User: I'm looking at a mixed surface. There is a greasy patch around Ala68, Phe69, Ile82, Ala171 and Leu172, and close by are charged residues of both signs: Arg78 and Lys180, Glu79 and Glu174. A binder has to bury hydrophobic side chains there without stranding a charge or pairing like with like. The target is the CinA C-terminal domain-containing protein from an unclassified Cellvibrio, and the binder is a 66-residue minibinder.
Target sequence: MNSVEDIINFLNQHNLSVTTAESCTAGLVAAMMASVSGCGSALQCGYVVYTEEAKKSCLGVSLQTIQAFGLTSEEVAREMAIGALHKCSSQLIVAITGTAESDDCLNGIICFAYALRTQSGYRLLSETNSFSGSRNEVINAAAMHAILSLPTIYEKIQSFPEIKATTSEQALSEQALSGKEPLE
Starting binder sequence: MEEKEKALKEFAKEMVKYDLIFKDFWELAEEYFKKRGLPFGPKEIPIEVIERTYLIMKELRKKLNQ

The predicted pose of the binder on its target:
């Protein structure tokens, strides 16, 4: 699929609504989708969380994750996607964080995360890509990459394990049964 | 330090099957350590060790998906 129009048609044909969580692209993914007739069934919501504080307060990205991996990381993108997932009803979440321009090795490095909602939880896929060019060229390429990737991501993510909404409780329950709890 | 790092590695091995985001890994690690009477956090374990342990866990998780 080679155009935003094709992607909107794909989303509509599969009854997939999208919510975006954007940092460096600053709402450009949502804007590109909204420029196409018929987008109203495809685009549900867009979050622009440009600052570290906005990622934490709006989408619940943890301080520990930012400290451990930095803002340009798949780990932050994954938490942005899950934060948005919990705040909307969309089937697909697209999250983008990265460095459009810098003097260091992160220049042009953009991290993406995609979440697919399931009946009991979600599936999660993330990737990192490098883009060349000016700040604006990187931002536009990253936004277009995210949109044009959606059909391939949708098919690929189907084979990923489901992460159930109760996974944390299940893990804690199994941990409690390990026999490693202190005696009273 | 060695006791805490060993506990973190044991925890991470148990968590491979859950495909955790880092936020969940951290929160569950806190509970795991609490139950064992051990403190958890970057003051107790260098952040680089926590990062590396998580990334190894994620790499092992990716192999299970293959």
């Amino acid at each position: 699929m080679n155009s935003v129009e094709d992607i909107i048609n794909f989303l509509n044909q599969h009854n997939l609504s999208v919510t975006t969580a954007e940092s460096c692209t600053a709402g450009l993914v949502a804007a590109m989708m909204a420029s196409v007739s018929g987008c109203g069934s495809a685009l549900q919501c867009g979050y622009v969380v440009y600052t570290e504080e906005a990622k934490k307060s709006c989408l619940g990205v943890s301080l520990q994750t930012i400290q451990a991996f930095g803002l340009t990381s798949e780990e932050v993108a994954r938490e942005m996607a899950i934060g948005a997932l919990h705040k909307c009803s969309s089937q697909l979440i697209v999250a983008i964080t990265g460095t459009a321009e810098s003097d260091d090795c992160l220049n042009g490095i953009i991290c993406f995360a995609y979440a697919l909602r399931t009946q009991s939880g979600y599936r999660l896929l993330s990737e990192t890509n490098s883009f060349s060019g000016s700040r604006n060229e990187v931002i536009n390429a990253a936004a277009m990459h995210a949109i044009l990737s959606l059909p391939t991501i949708y098919e690929k993510i189907q084979s990923f394990p489901e992460i159930k909404a109760t996974t944390s409780e299940q893990a804690l329950s199994e941990q409690a049964l390990s026999g490693k709890e202190p005696l009273e | 330090m060695e006791e805490k790092e060993k506990a973190l590695k044991e925890f991470a091995k148990e968590m491979v099957k859950y495909d955790l985001i880092f936020k969940d890994f951290w929160e569950l690690a806190e509970e795991y350590f609490k139950k064992r009477g051990l403190p958890f956090g970057p003051k107790e374990i260098p952040i680089e060790v926590i990062e590396r342990t998580y990334l190894i866990m994620k790499e092992l998780r990716k192999k299970l998906n293959q």
How does the starting binder meet this surface?

Expert: With two helices and the loop before them, mostly. Binder Phe22 sits against target Gln64, Thr65, Ala68 and Phe69, while binder Leu28 lies on Ser168 and Leu172. Around them are charge pairs: binder Lys17 with target Glu174, and binder Asp19 with target Arg78. The structures here are modelled, and every gain, loss or null result we discuss is a computed estimate, not a measurement.

User: Take Arg36→Met + Asn65→Lys first. In the parent sequence, Arg36, on the second helix, lightly touches target Gln175, Lys180 and Pro182, and Asn65, near the end of the third, grazes Pro161. What is the expected binding outcome?

Expert: Likely impaired relative to the parent sequence, by a large margin. The prediction no longer places this mutant reliably on the target, so there are no new contacts to read. The old ones were too slight to explain such a drop, and the pair can't tell us which mutation matters more. The parent stays as it was.

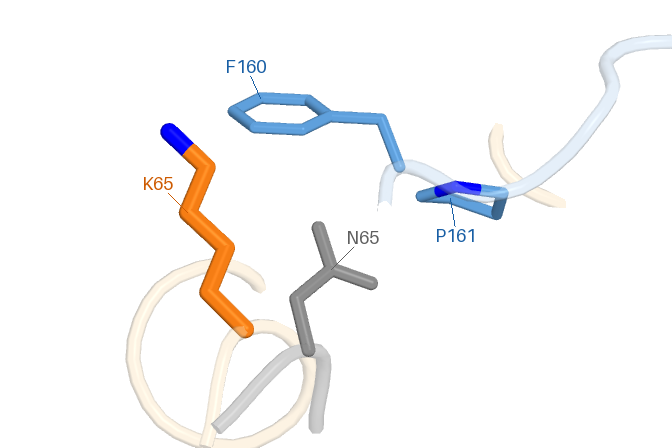
Binder Asn65→Lys near target Phe160 and Pro161, with the old side chain in gray, the new one in orange and the target in blue; the mutant is laid onto the earlier pose. These views use one predicted model apiece and draw its polar contacts as dashes; a bond that most other predictions lack is treated as absent in the text.

User: Next, Asp24→Ser on the second helix. Asp24 has only a light contact with target Ser168. Would you class the mutation as enhancing, neutral or detrimental?

Expert: Detrimental, and strongly so, by prediction. Serine is smaller and uncharged, and the model loses its confident placement of the binder. A faint touch on Ser168 doesn't account for that, so I'd leave the cause open. The parent is unchanged.

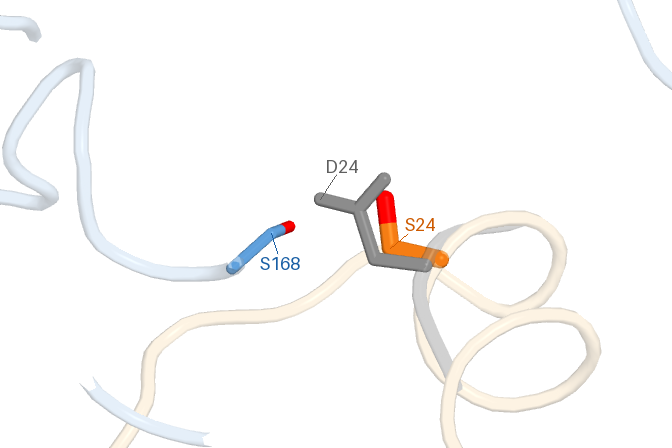
Binder Asp24→Ser beside target Ser168, with the mutant laid onto the earlier pose.

User: What about Asp24→Glu + Ile47→Leu? This keeps the acid at 24 and makes it longer. Ile47, at the start of the third helix, has no steady target contact. Is binding diminished in this mutant?

Expert: No, it is predicted to be enhanced, so both mutations carry forward into the parent sequence. Leu47 now rests on target Gln67 and Ala68, and Glu24 lightly touches Tyr122 and Ser168. There are losses too: the salt bridge from Asp19 to Arg78 and the contact of Arg61 with Pro161 both disappear from the model. The leucine contact is the most visible gain, but the two mutations came together, so neither can claim the improvement.

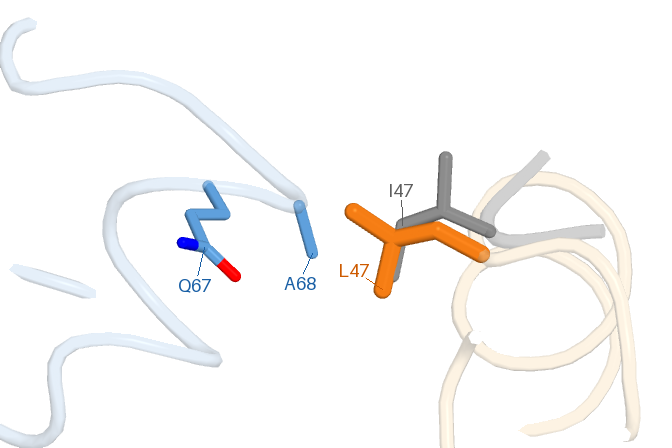
Binder Ile47→Leu beside target Gln67 and Ala68.

User: From that updated parent, consider Arg36→Tyr. Arg36 makes slight contact with target Gln175 and Gly179. Does the mutation reduce binding?

Expert: Yes, the predicted reduction is large, and the binder again loses a dependable placement. Tyrosine removes the positive charge and brings an aromatic ring, but the arginine's contacts are so light that they don't explain the size of the effect. The parent keeps Arg36.

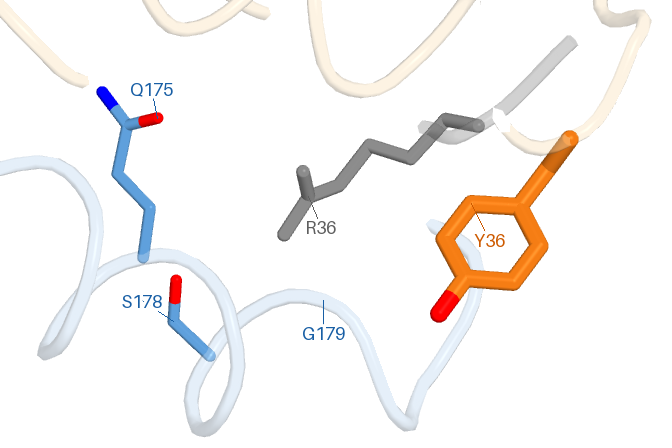
Binder Arg36→Tyr near target Gln175, Ser178 and Gly179, with the mutant laid onto the earlier pose.

User: Now the center of the patch: Phe22→Tyr, at the start of the second helix. Phe22 packs against target Gln64, Thr65, Ala68 and Phe69. The ring stays and a hydroxyl is added. What outcome do you expect?

Expert: Likely much impaired relative to the parent sequence. The modelled complex is no longer confident, so the tyrosine has no trustworthy contacts. A plausible reason is that the added polar group suits a largely hydrophobic contact poorly. Phe22 stays.

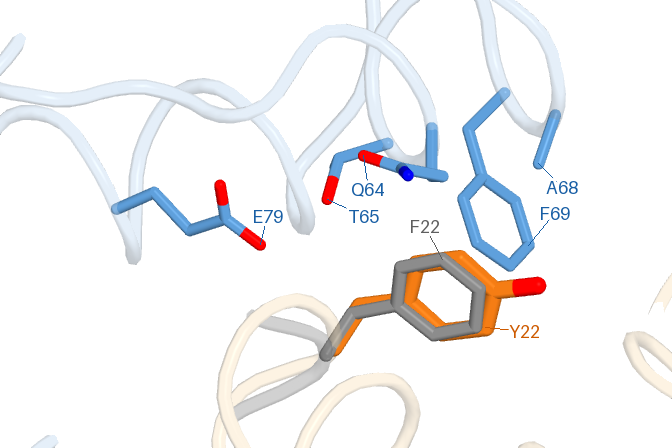
Binder Phe22→Tyr among target Gln64, Thr65, Ala68, Phe69 and Glu79.

User: One residue earlier, in the loop, is Ile21→Leu. Ile21 lightly touches target Arg78, Glu79, Ile82 and Leu124. The two side chains are equally greasy and differ only in shape. Enhancing, neutral or detrimental?

Expert: Enhancing, by prediction, and Leu21 joins the parent sequence. It makes fuller contact with Arg78, Glu79 and Ile82, though the light touch on Leu124 is gone. Since size and polarity hardly change, the leucine's shape probably fits this spot better.

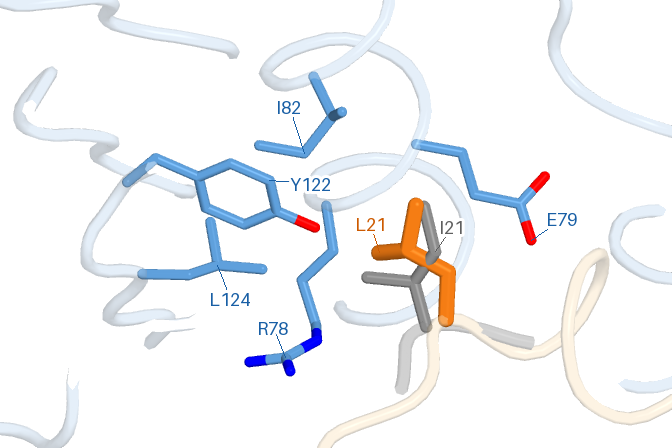
Binder Ile21→Leu near target Arg78, Glu79, Ile82, Tyr122 and Leu124.

User: Back to position 22, with Phe22→Leu. This keeps the residue hydrophobic but gives up the ring that lies on Gln64, Thr65, Ala68 and Phe69. Is binding diminished?

Expert: Yes, and severely, according to the prediction. No reliable pose remains. Leucine is smaller and not aromatic, so it probably can't replace the broad contact of the phenylalanine. Being greasy doesn't seem to be enough here. The parent is unchanged.

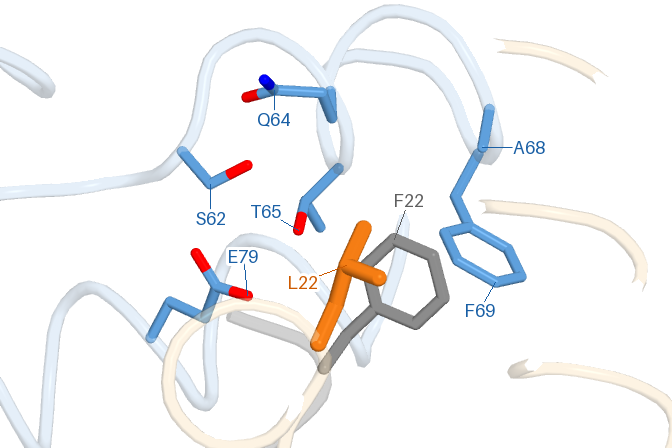
Binder Phe22→Leu among target Ser62, Gln64, Thr65, Ala68, Phe69 and Glu79.

User: What if two leucines become aromatic, Leu28→Tyr + Leu55→Phe? Leu28, on the second helix, packs on target Ala171 and Leu172, and Leu55, on the third, packs on Phe69. Does this reduce binding?

Expert: Yes, a large reduction is predicted, and the model can't settle on how the mutant would bind. Both new side chains are bulkier than leucine, so crowding is a reasonable suspicion. With two mutations at once, though, we can't say whether one or both do the harm. Both leucines stay.

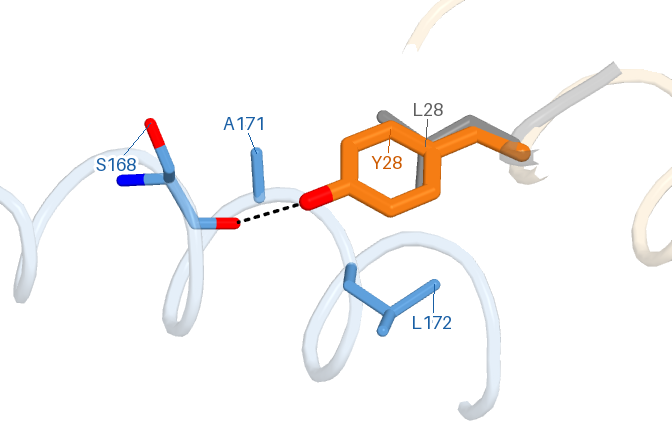
Binder Leu28→Tyr beside target Ser168, Ala171 and Leu172.

User: Then Leu47→Asn. Leu47 came in with Glu24 and packs on target Gln67 and Ala68. Asparagine is polar. What is the expected outcome?

Expert: Likely comparable to the parent sequence. Asn47 has no steady contact with the target, while binder Met15 gains one with Gln175. The contact made by Leu47 therefore seems to be worth little in the prediction, or else the change at Met15 offsets its loss. It also warns us against crediting Leu47 for the earlier gain. As there is no improvement, the parent keeps leucine.

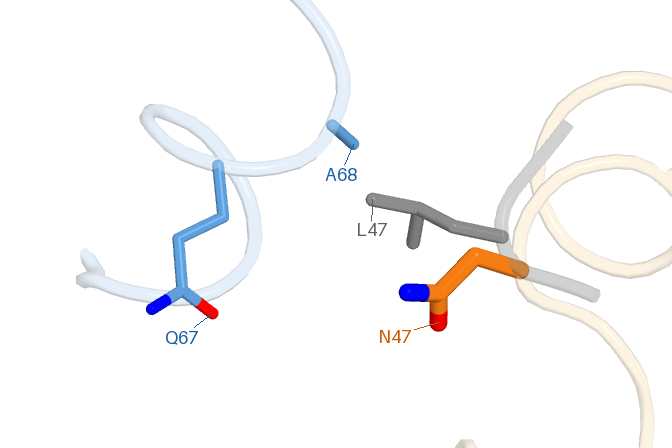
Binder Leu47→Asn near target Gln67 and Ala68.

User: Glu51, on the third helix, packs on target Ala68 and Phe69. With an aromatic neighbor like that, Glu51→Trp looks tempting. How would you classify it?

Expert: Detrimental by prediction, and heavily. The confident pose is lost. Tryptophan is far larger than glutamate and carries no charge, so it may simply not fit where the glutamate did. A hydrophobic neighbor doesn't guarantee room for a big ring. Glu51 remains in the parent.

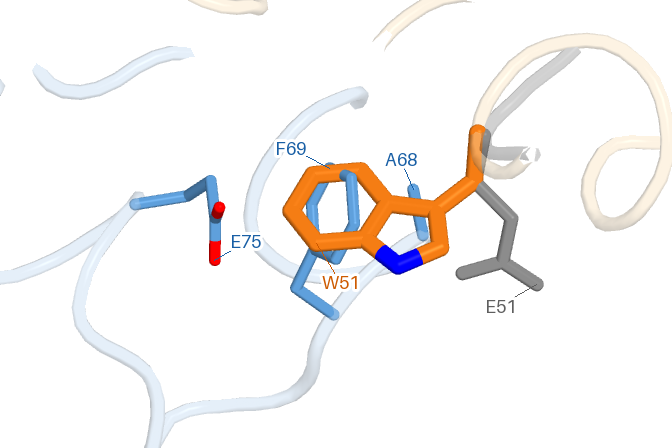
Binder Glu51→Trp near target Ala68, Phe69 and Glu75, with the mutant laid onto the earlier pose.

User: A gentler change at 51 comes paired with one in the loop: Asp19→Tyr + Glu51→Gln. In this parent Asp19 packs on target Ile163, and Glu51 still lies on Ala68 and Phe69. Is binding diminished?

Expert: Yes, greatly diminished in the prediction, with no dependable pose. Each mutation removes a negative charge, and the tyrosine also adds bulk. Either loss could matter, but this mutant can't separate them. The parent retains both acids.

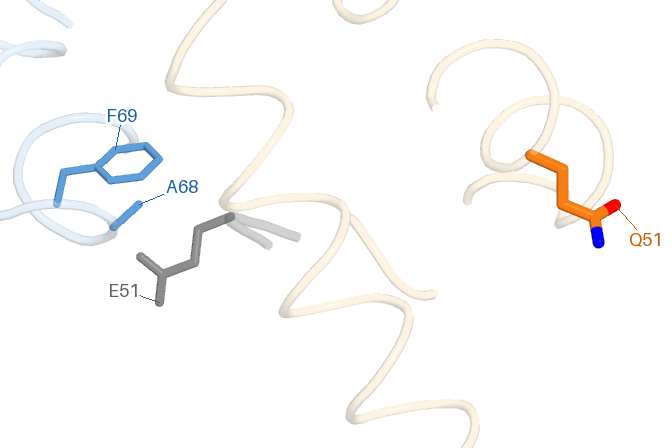
Binder Glu51→Gln beside target Ala68 and Phe69, with the mutant laid onto the earlier pose.

User: Position 22 once more, with Phe22→Gln. The phenylalanine's neighbors are still Gln64, Thr65, Ala68 and Phe69, and two of those are polar. Does glutamine reduce binding?

Expert: Yes, it is predicted to reduce it sharply, and the binder is no longer placed with confidence. Glutamine swaps a hydrophobic ring for a polar chain, which probably suits Ala68 and Phe69 badly, whatever it might offer the polar neighbors. Phe22 stays.

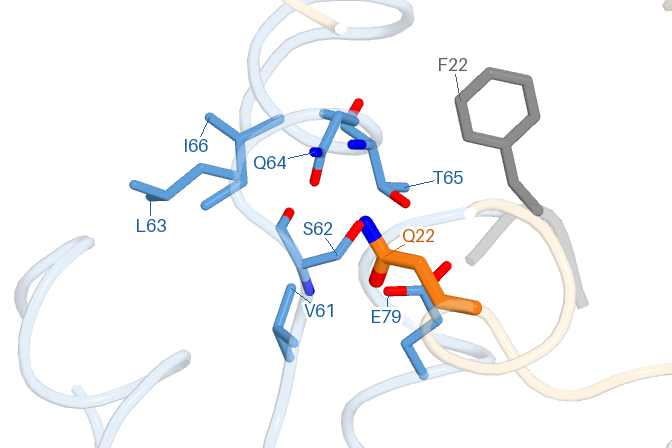
Binder Phe22→Gln near target Ser62, Gln64, Thr65 and Glu79, with the mutant laid onto the earlier pose.

User: Asp19→His tests the loop residue by itself. Asp19 packs on target Ile163, with Arg78 nearby. What would you expect?

Expert: Likely far weaker binding than the parent sequence, with no reliable pose for the mutant. Histidine gives up the negative charge, which probably counts against it close to a positively charged arginine. Asp19 is kept.

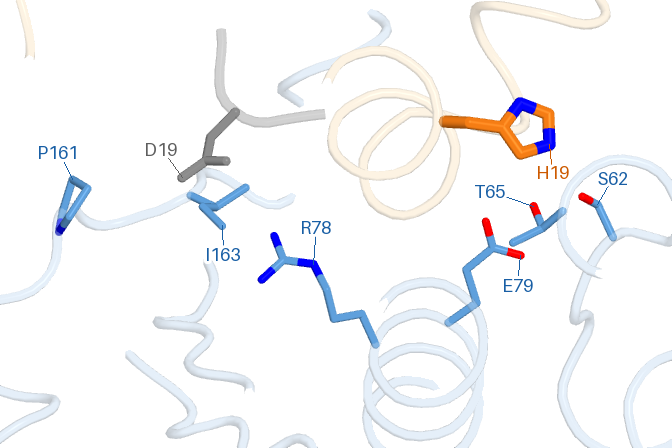
Binder Asp19→His near target Arg78, Glu79, Pro161 and Ile163, with the mutant laid onto the earlier pose.

User: The third helix also has a residue facing Arg78: Lys58, whose positive charge lies close to the arginine's. Would Lys58→Asn be enhancing, neutral or detrimental?

Expert: Enhancing, by prediction, so Asn58 enters the parent sequence. The asparagine makes no steady contact with the target. The benefit therefore more likely comes from what is removed, a positive charge near another positive charge, than from anything new.

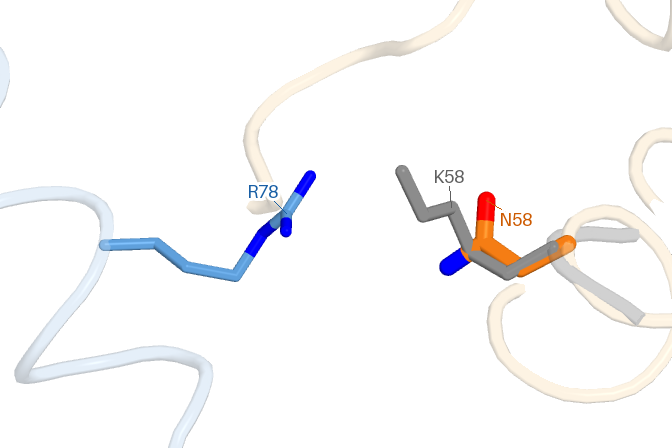
Binder Lys58→Asn near target Arg78.

User: With that parent, try Asp19→Glu + Phe22→Tyr. Asp19 now forms a salt bridge with target Arg78 and packs on Ile163. Phe22 holds its usual four neighbors, and its backbone hydrogen-bonds to Glu79. Is binding diminished?

Expert: Yes, it is predicted to be plainly weaker, though the pose survives. Glu19 keeps the salt bridge and the Ile163 contact, and Tyr22 keeps all of its predecessor's contacts. What goes missing is Leu47's packing on Gln67 and Ala68, whose loss made little difference before. The contacts therefore don't really explain the result. The tyrosine's extra polarity is a suspect, but the pairing leaves that unproven. The parent stands.

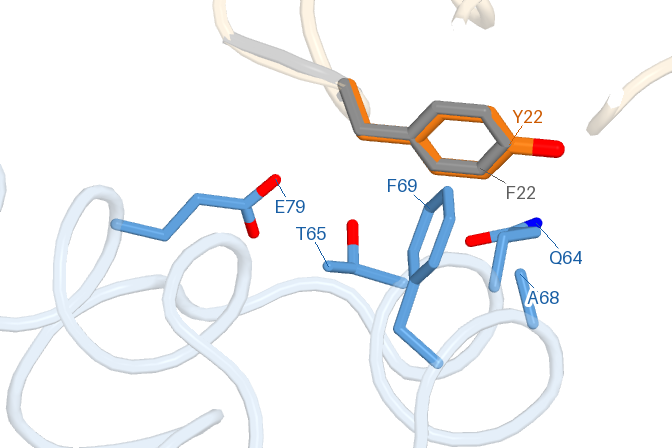
Binder Phe22→Tyr among target Gln64, Thr65, Ala68, Phe69 and Glu79.

User: So which sequence comes out best overall?

Expert: The current parent sequence, which carries Ile21→Leu, Asp24→Glu, Ile47→Leu and Lys58→Asn. It is predicted to bind far better than the starting binder, though whether it binds at all is unknown.
Best binder sequence: MEEKEKALKEFAKEMVKYDLLFKEFWELAEEYFKKRGLPFGPKEIPLEVIERTYLIMNELRKKLNQ

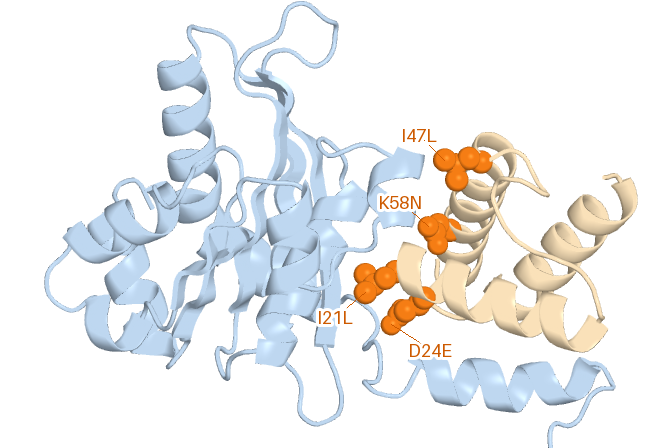
The whole modelled complex, with the target in pale blue, the binder in pale orange and the side chains that differ from the start as orange spheres.

User: What does this target want from a binder, then?

Expert: The predictions favor a phenylalanine at binder position 22, against target Ala68 and Phe69. Leucine and glutamine there, and tyrosine alone, all cost a great deal, so the site seems to want a ring that is both aromatic and nonpolar. Next to it, leucine at 21 is favored over isoleucine, against Arg78, Glu79 and Ile82.

Around Arg78, charge is the guide. An acid at 19 looks valuable: histidine fails there, and glutamate preserves the salt bridge, though in a weaker double mutant. Position 58 does better without a positive charge. At 51, keep glutamate, since tryptophan is strongly disfavored; glutamine was only tried alongside a change at 19, so its own effect is unclear.

Leucines at 28 and 55 suit Ala171, Leu172 and Phe69, and making both aromatic is disfavored, though we can't say which one matters. Keep Arg36 and avoid serine at 24, even if the contacts don't show why. Glutamate at 24 is acceptable alongside Leu47, while 47 itself tolerates asparagine.

Lys17, which pairs with Glu174, and Tyr18, which packs on Thr167 and Ala171, also carry the modelled interface, but no mutation tests them. Overall, avoid polar groups at the greasy center, extra bulk where a side chain already fits, and positive charge beside Arg78.